The starting design is a 121-residue nanobody against a PqqD family peptide modification chaperone from Raineyella. All structures and binding outcomes here are model predictions, and experiments might show otherwise.

Target sequence: MNVGSDAKENPSCEQLGYRLADGVGAVEVDGIFYVAPVPQGPIRILAGSAAVIWRELITDGSAGTLADRVAGSVGVDVAEVRASVRMFIDELLRDGLLTRR

Starting nanobody: EVQLVESGGGLVQPGGSLRLSCAASGSTSGILIKAWYRQAPGKGRELVAGITSSGSTNYADSVKGRFTISRDNAKNTLYLQMNSLRPEDTAVYYCAFLKRGLVPDYYELYWGQGTLVTVSS

Here is the predicted structure of the unmutated complex.
Amino acid sequence: MNVGSDAKENPSCEQLGYRLADGVGAVEVDGIFYVAPVPQGPIRILAGSAAVIWRELITDGSAGTLADRVAGSVGVDVAEVRASVRMFIDELLRDGLLTRR
Amino acid sequence: EVQLVESGGGLVQPGGSLRLSCAASGSTSGILIKAWYRQAPGKGRELVAGITSSGSTNYADSVKGRFTISRDNAKNTLYLQMNSLRPEDTAVYYCAFLKRGLVPDYYELYWGQGTLVTVSS
Repeated sequence: MNVGSDAKENPSCEQLGYRLADGVGAVEVDGIFYVAPVPQGPIRILAGSAAVIWRELITDGSAGTLADRVAGSVGVDVAEVRASVRMFIDELLRDGLLTRR
Repeated sequence: EVQLVESGGGLVQPGGSLRLSCAASGSTSGILIKAWYRQAPGKGRELVAGITSSGSTNYADSVKGRFTISRDNAKNTLYLQMNSLRPEDTAVYYCAFLKRGLVPDYYELYWGQGTLVTVSS
């Protein structure tokens, strides 16, 4: 039987937010972020739009509002940034700079 | 990921020459800048020479006319020809690649482990 109800089983706690991964350092110089695993690892340099997303993320790691907060900070509709915000988060997770909380 | 391995360092007398190599492996597309840095004992790491993807080069004033940066894209190798070496060139030399990330305004700076150059009589 096809149940047309929305299944809400097993909402994931990972959908609540993100935090900086353990052992990762970050510094900001003139609006540019330099982020790296300590003591070794490639340095990620976050400028422009990446810096905007990073700043919102680190200020408040809540996943449900991140794209809205980014859109508000640059004055655009959230639909214009949602994919970019998701891709940025995925890159940080893949690089081990970010983890779900 | 990009892995960088330097070679060619050693002990050389003043006035001598060395050629450093940096072999790159991994995902080497999207490299914007390739560079050599050096770090002398008790000092910070300083730029020695850089080359852009278009082939434009730049050099620290202290090495102009003596050092030449070059690359072989087919071999994924960066070179530094060092001539007329002086004791003040003694340092650990590091290869560095700046890569464009997968999203806008996201860059990745990769370093090698370094190769020691000692210039001493």

Numbering is sequential along each chain. The nanobody docks through CDR3, where Leu109, Tyr107 and Asp105 form backbone hydrogen bonds with target Ile43, Ile45 and Ala47, running antiparallel to a target strand. Binder Leu102, Val103 and Tyr106 lean on a helix spanning target Met87 to Asp95. Each step mutates the incumbent, the best design so far.

## Step 1: positions 102 and 107

Leu102→Asp with Tyr107→Trp scores far below the starting design. Leu102 normally touches target Glu91 and Tyr107 lies along Ile45, but the variant cannot be placed reliably. Repulsion from Glu91 or the larger ring could be responsible.

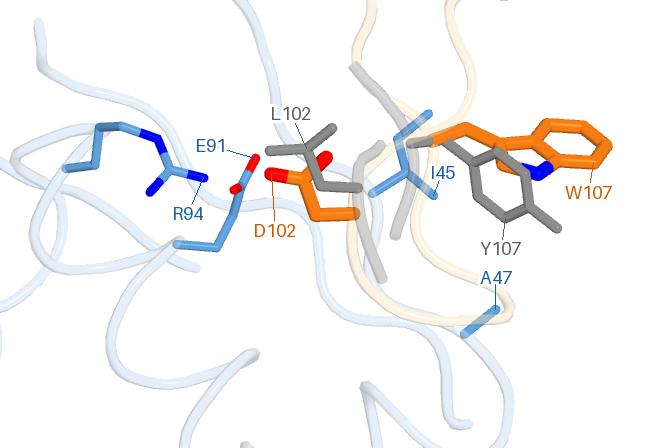
Leu102→Asp and Tyr107→Trp overlaid on the starting pose near target Ile45 and Glu91, with old side chains gray, new ones orange and target residues blue. Each close-up shows one of several predicted models, with close polar atoms joined by dashes; the discussion ignores those that don't recur across predictions.

## Step 2: positions 107 and 110

Tyr107→Val plus Tyr110→Trp gives a much poorer predicted binder, with no dependable docking. The mutations shrink the side chain against target Ile45 and enlarge the one against Pro42, and their effects cannot be separated.

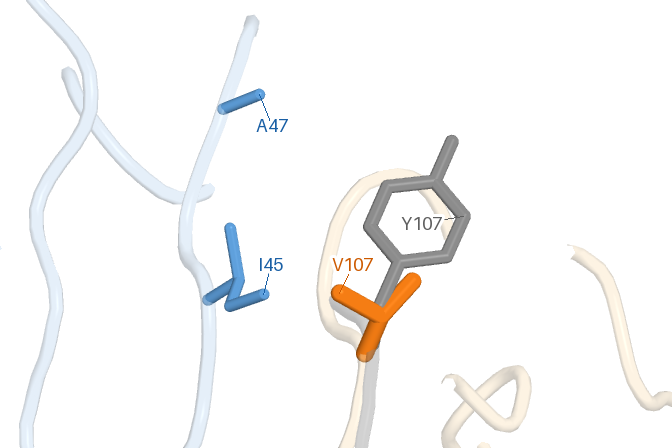
Tyr107→Val beside target Ile45 and Ala47.

## Step 3: positions 105 and 107

With Asp105→Ser and Tyr107→Asp, the design falls far below the incumbent and its placement is uncertain. The pair removes a carboxylate that hydrogen-bonds to target Ser49 and puts another where a ring met hydrophobic Ile45. Either could be costly.

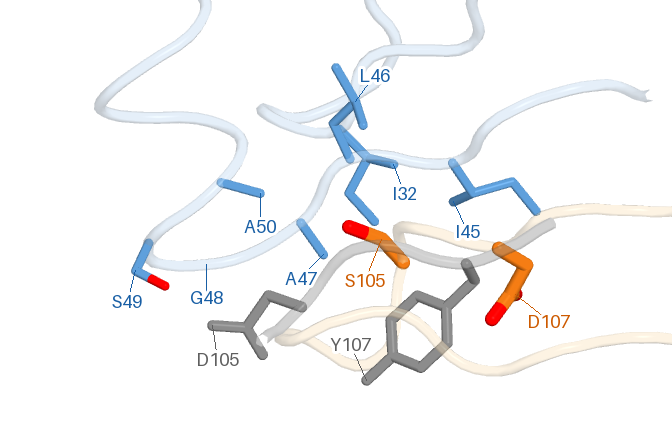
Asp105→Ser and Tyr107→Asp overlaid on the starting pose near target Ile45, Ala47 and Ser49.

## Step 4: position 105

Asp105→Glu is a poorer predicted binder. Like aspartate, glutamate touches target Ala47 and Gly48 and hydrogen-bonds to Ala47 and Ser49. The contacts do not explain the loss, though the longer, more flexible side chain may fit less comfortably.

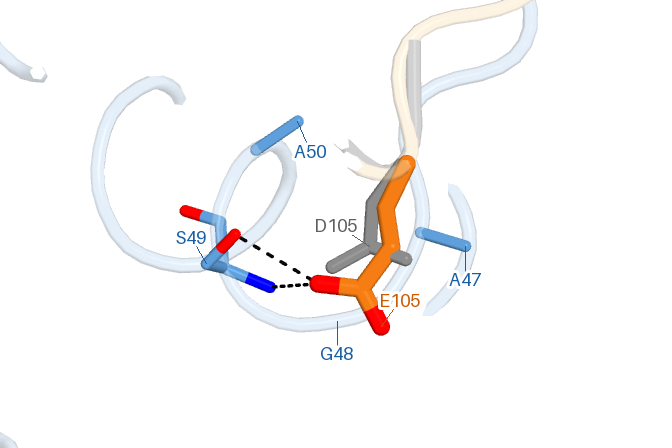
Asp105→Glu with target Ala47, Gly48 and Ser49.

## Step 5: position 105

Asp105→Ala scores far below the incumbent, and no convincing complex emerges. Target Ser49 begins a helix, where exposed backbone NH groups typically welcome an acceptor. Aspartate plausibly caps this end, which a methyl group cannot do.

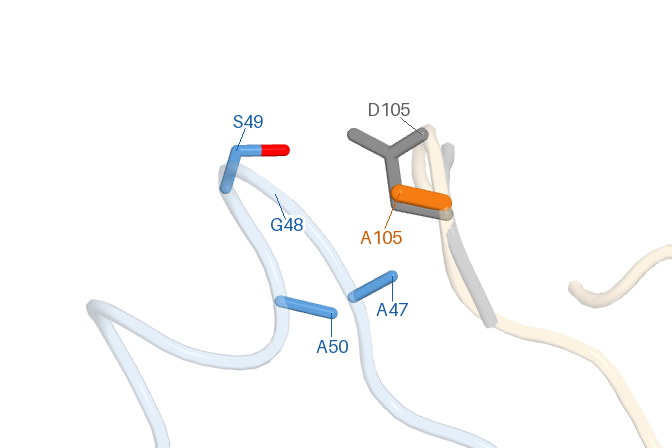
Asp105→Ala with target Ala47, Gly48 and Ser49.

## Step 6: positions 104 and 105

Combining Pro104→Tyr with Asp105→Glu makes a much poorer predicted binder, lacking a reliable pose. Pro104 only grazes target Ser49 and Ala50. Since Glu105 alone keeps its contacts, the further loss probably reflects tyrosine's bulk or the removal of proline's backbone restraint.

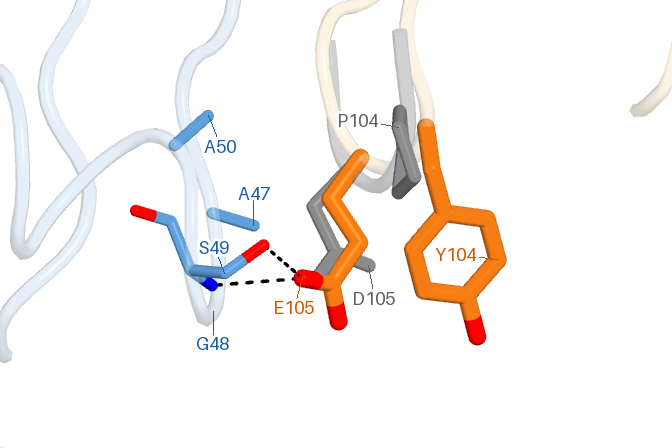
Pro104→Tyr and Asp105→Glu near target Ser49 and Ala50.

## Step 7: position 102

Leu102→Ala is a better predicted binder and becomes the incumbent. Alanine still touches target Glu91, and binder Tyr106 gains a hydrogen bond to target Arg44. Leucine's hydrophobic bulk seems unnecessary beside this charged helix surface, and trimming it may let the loop settle.

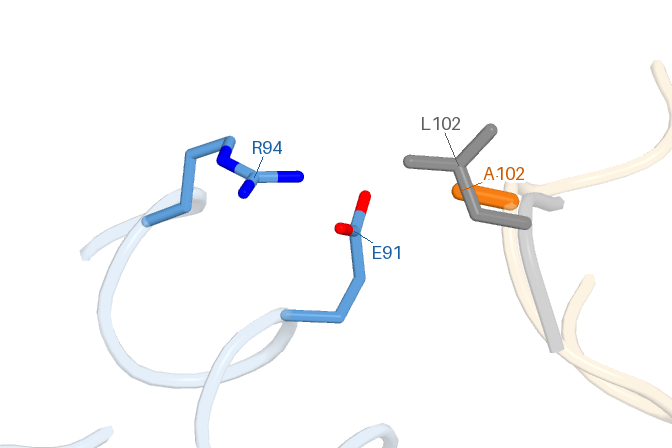
Leu102→Ala beside target Glu91 and Arg94.

## Step 8: position 105

Asp105→Asn drops far below the new incumbent, with its docking unresolved. Asparagine matches aspartate in size but is neutral and swaps one acceptor oxygen for a donor. Together with the milder loss from glutamate, this suggests that the site at target Ser49 favors negative charge.

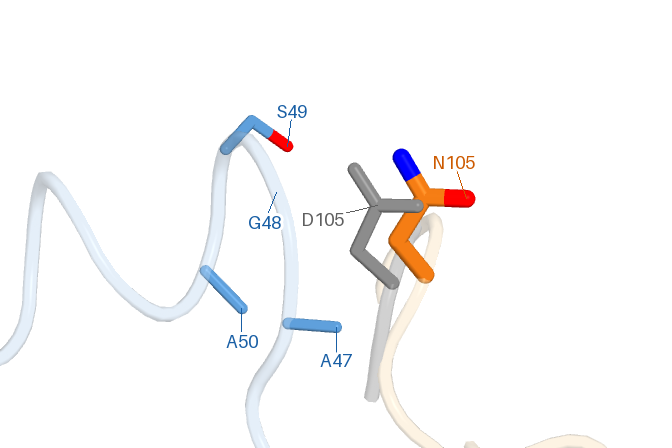
Asp105→Asn overlaid on the incumbent's pose at target Ala47, Gly48 and Ser49.

## Step 9: position 56

Ser56→Ile, in CDR2, scores below the incumbent. Neither residue makes lasting contact with the target, so the interface offers no explanation.

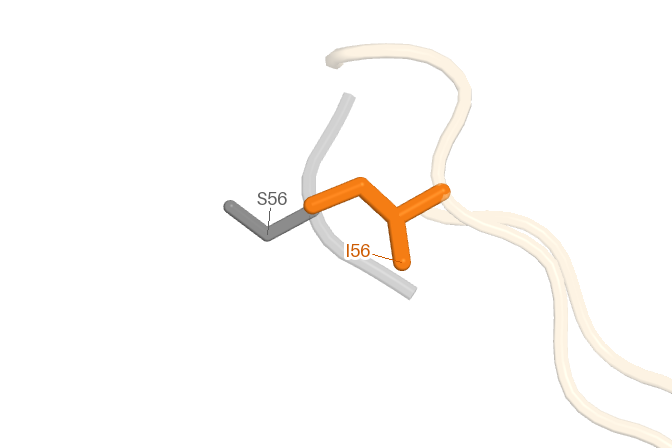
Ser56→Ile, with no target residue near enough to draw.

## Step 10: position 106

Tyr106→Phe yields a poorer predicted binder. The ring stays among target Arg44, Leu46, Glu91 and Leu92 and also reaches Phe88, but the hydrogen bonds to Arg44 and Asp95 disappear. The hydroxyl apparently helps by engaging the polar rim of this hydrophobic pocket.

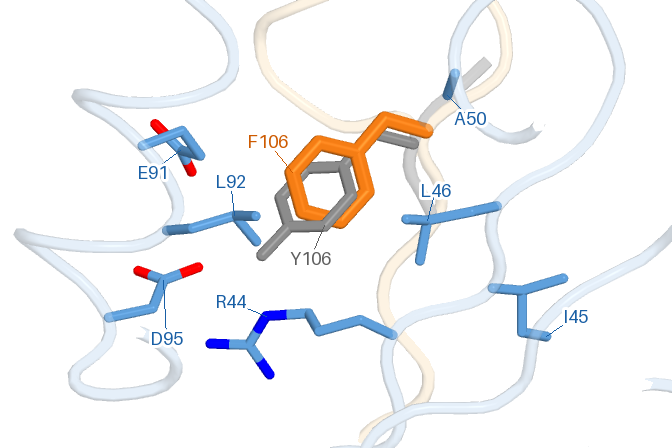
Tyr106→Phe among target Arg44, Leu46, Glu91, Leu92 and Asp95.

## Step 11: positions 104 and 107

Pro104→Tyr together with Tyr107→Met scores far below the incumbent, and the model finds no trustworthy arrangement. Losing proline's rigidity near target Ser49 could matter, as could losing the ring along Ile45.

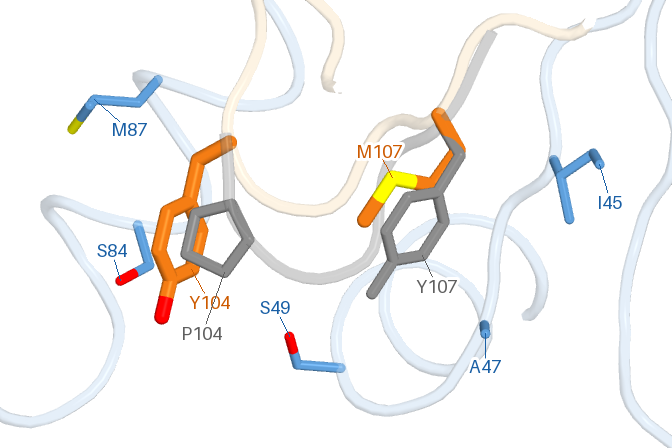
Pro104→Tyr and Tyr107→Met overlaid on the incumbent's pose near target Ile45 and Ser49.

## Step 12: position 106

Tyr106→Asn is a much poorer predicted binder and has no well-defined pose. A short amide can form hydrogen bonds but probably cannot fill the space against target Leu46 and Leu92. Phenylalanine's smaller penalty suggests that the ring matters more than the hydroxyl.

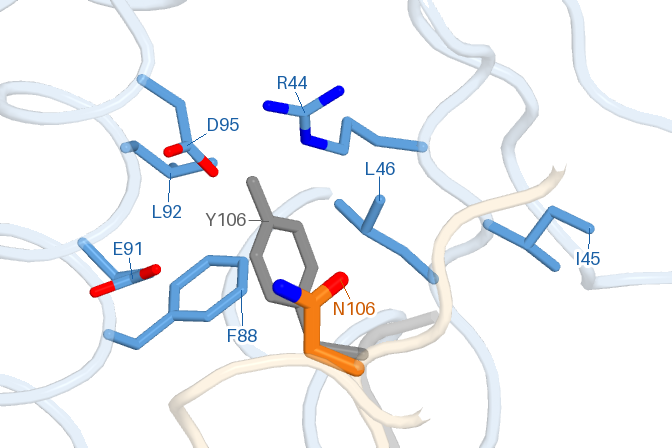
Tyr106→Asn overlaid on the incumbent's pose near target Leu46, Leu92 and Asp95.

## Step 13: positions 105 and 109

Asp105→Gln and Leu109→Lys leave the design far below the incumbent, without a credible docking. One removes the charge at target Ser49, while the other brings a charge to hydrophobic Ile43 and Ile45. Their shares in the loss are unknown.

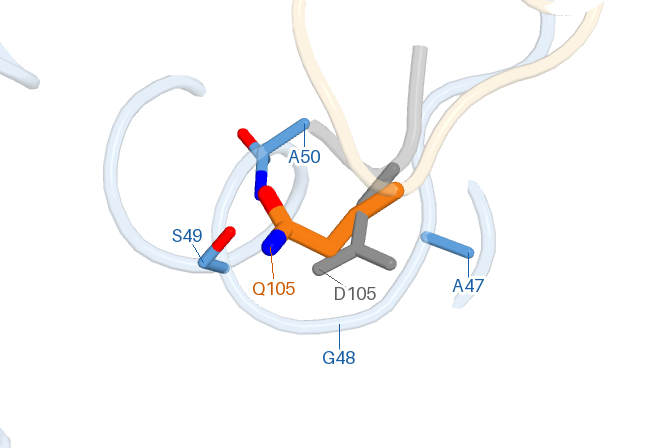
Asp105→Gln overlaid on the incumbent's pose at target Ala47, Gly48 and Ser49.

## Step 14: positions 32 and 108

Leu32→Ile with Glu108→Ser produces a much better predicted binder, and both mutations are carried forward. Glu108 touches target Arg44 but sits near the like charges of Glu91 and Asp95. Serine removes that pairing and hydrogen-bonds to Arg44. The arginine also gains a hydrogen bond from binder Tyr110 and a salt bridge with framework Glu1, while losing its bond to Tyr106, and Glu1 comes close to acidic target Asp95. Position 32, in CDR1, has no persistent target contact before or after. Serine is thus the likelier cause, although neither mutation is tested alone.

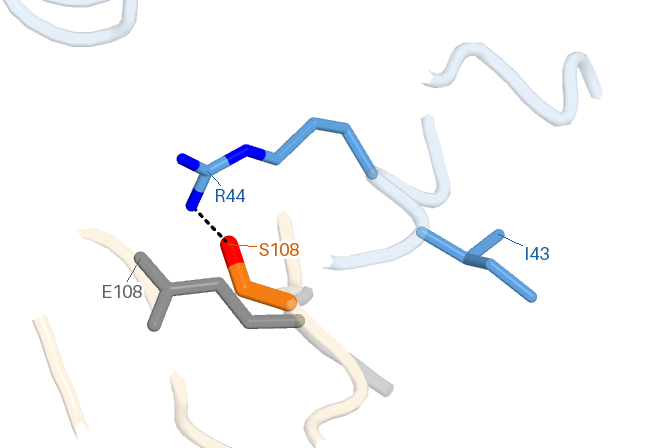
Glu108→Ser beside target Ile43 and Arg44.

## Step 15: position 109

Leu109→Ala scores far below this incumbent. The backbone bond to target Ile43 survives, but the side-chain contact with it is lost, and binder Ser108 no longer rests against Arg44. A new backbone hydrogen bond from binder Val103 to target Glu91 does not compensate. Strand pairing evidently needs hydrophobic support here.

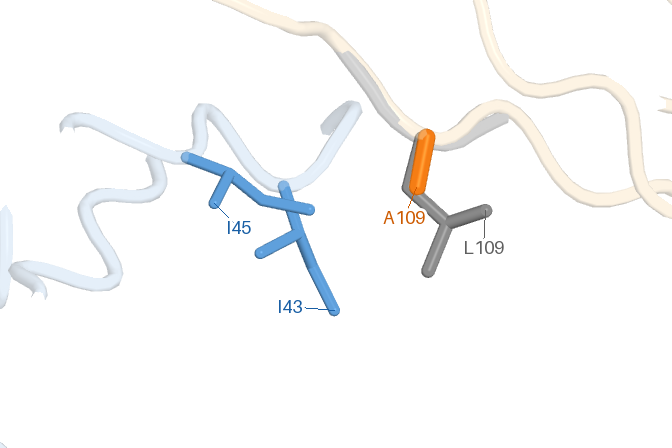
Leu109→Ala beside target Ile43 and Ile45.

## Step 16: positions 107 and 109

Tyr107→Val paired with Leu109→Tyr is a far poorer predicted binder. Both backbone bonds persist and valine adds contact with target Ile45, but Tyr109 loses leucine's fit against Ile43. That echoes the alanine variant, though Val107 may contribute too.

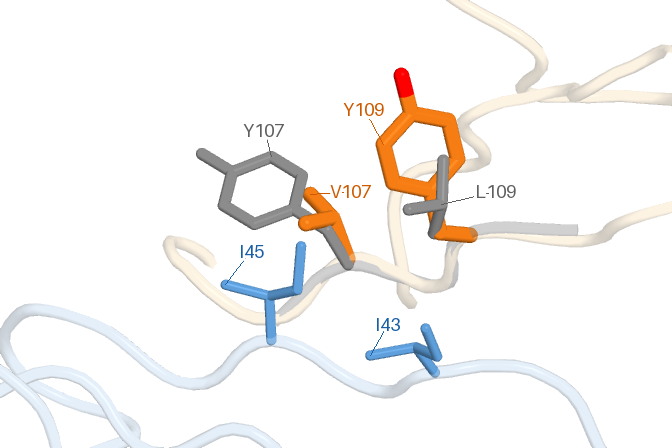
Tyr107→Val and Leu109→Tyr along target Ile43 and Ile45.

## Step 17: position 106

Tyr106→Lys falls far below the incumbent, and its position on the target is unclear. Lysine might pair with target Glu91 or Asp95, but it would approach positive Arg44 and likely replaces the ring poorly against Leu46, Phe88 and Leu92.

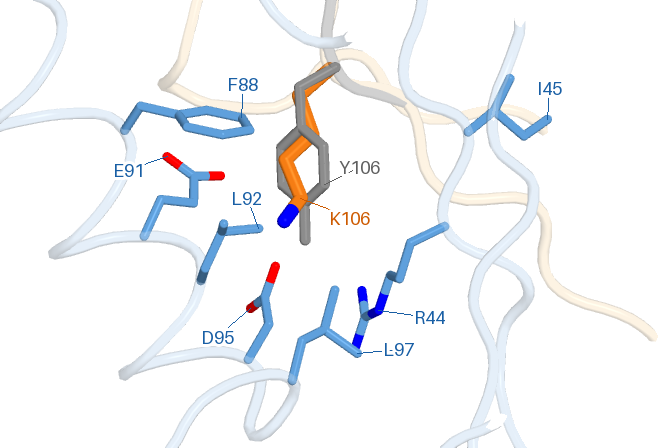
Tyr106→Lys overlaid on the incumbent's pose near target Arg44, Phe88, Glu91 and Asp95.

## Step 18: positions 101 and 108

Gly101→Ser and Ser108→Gln make a much poorer predicted binder. Position 101 loses its faint contact with target Glu91. Gln108 still touches target Arg44, but neither it nor binder Tyr110 hydrogen-bonds there. The longer side chain may disrupt that network, though losing glycine's flexibility could also matter.

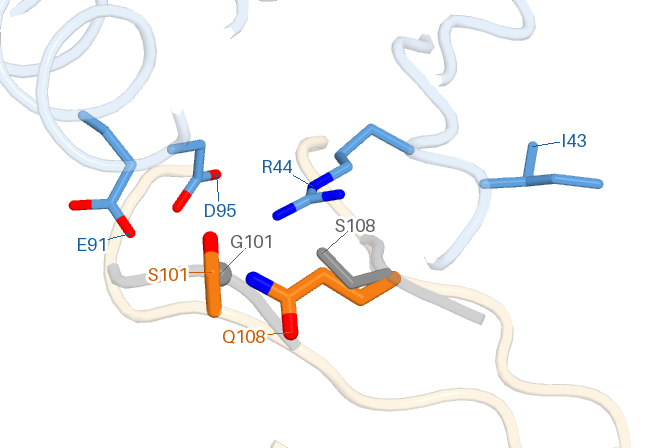
Gly101→Ser and Ser108→Gln near target Arg44, Glu91 and Asp95.

## Step 19: positions 102 and 103

Ala102→Val with Val103→Leu scores below the incumbent. Val102 keeps alanine's backbone hydrogen bond to target Glu91 and adds close contact there, while Leu103 retains Phe88 but loses Met87. The larger pair may fit the helix less well, but neither mutation is isolated.

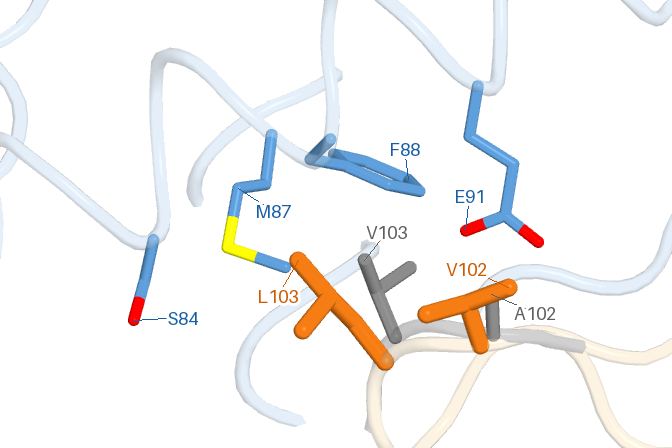
Ala102→Val and Val103→Leu against target Met87, Phe88 and Glu91.

## The final design and the target's preferences

The best design is that of step 14, carrying Leu32→Ile, Leu102→Ala and Glu108→Ser. It is a far better predicted binder than the start, with a confidently modelled interface.

Final nanobody: EVQLVESGGGLVQPGGSLRLSCAASGSTSGIIIKAWYRQAPGKGRELVAGITSSGSTNYADSVKGRFTISRDNAKNTLYLQMNSLRPEDTAVYYCAFLKRGAVPDYYSLYWGQGTLVTVSS

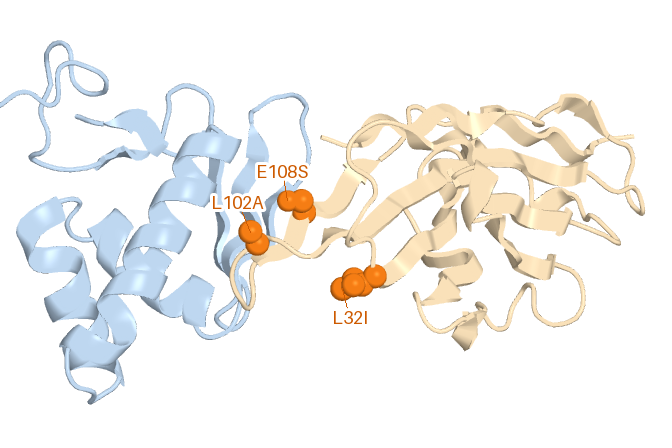
The final complex, with the target pale blue, the binder pale orange and side chains that differ from the start as orange spheres.

The predictions favor a CDR3 that pairs its backbone with target Ile43, Ile45 and Ala47 and is anchored by three side chains. Binder position 105 needs a short carboxylate at target Ser49. Position 106 needs an aromatic ring against Leu46, Phe88 and Leu92, preferably with a hydroxyl for Asp95. Position 109 needs leucine-like hydrophobic bulk against Ile43.

Around these anchors, the models prefer alanine at 102 beside target Glu91 and, less certainly, a small neutral hydrogen-bonding residue at 108 beside Arg44. Binder Gly101, Val103, Pro104, Tyr107 and Tyr110 seem worth keeping, though they change only in paired mutations. The predictions argue against neutralizing Asp105, removing the ring at 106 or shortening Leu109, and more tentatively against acidic side chains at 102 or 108, near target Glu91 and Asp95.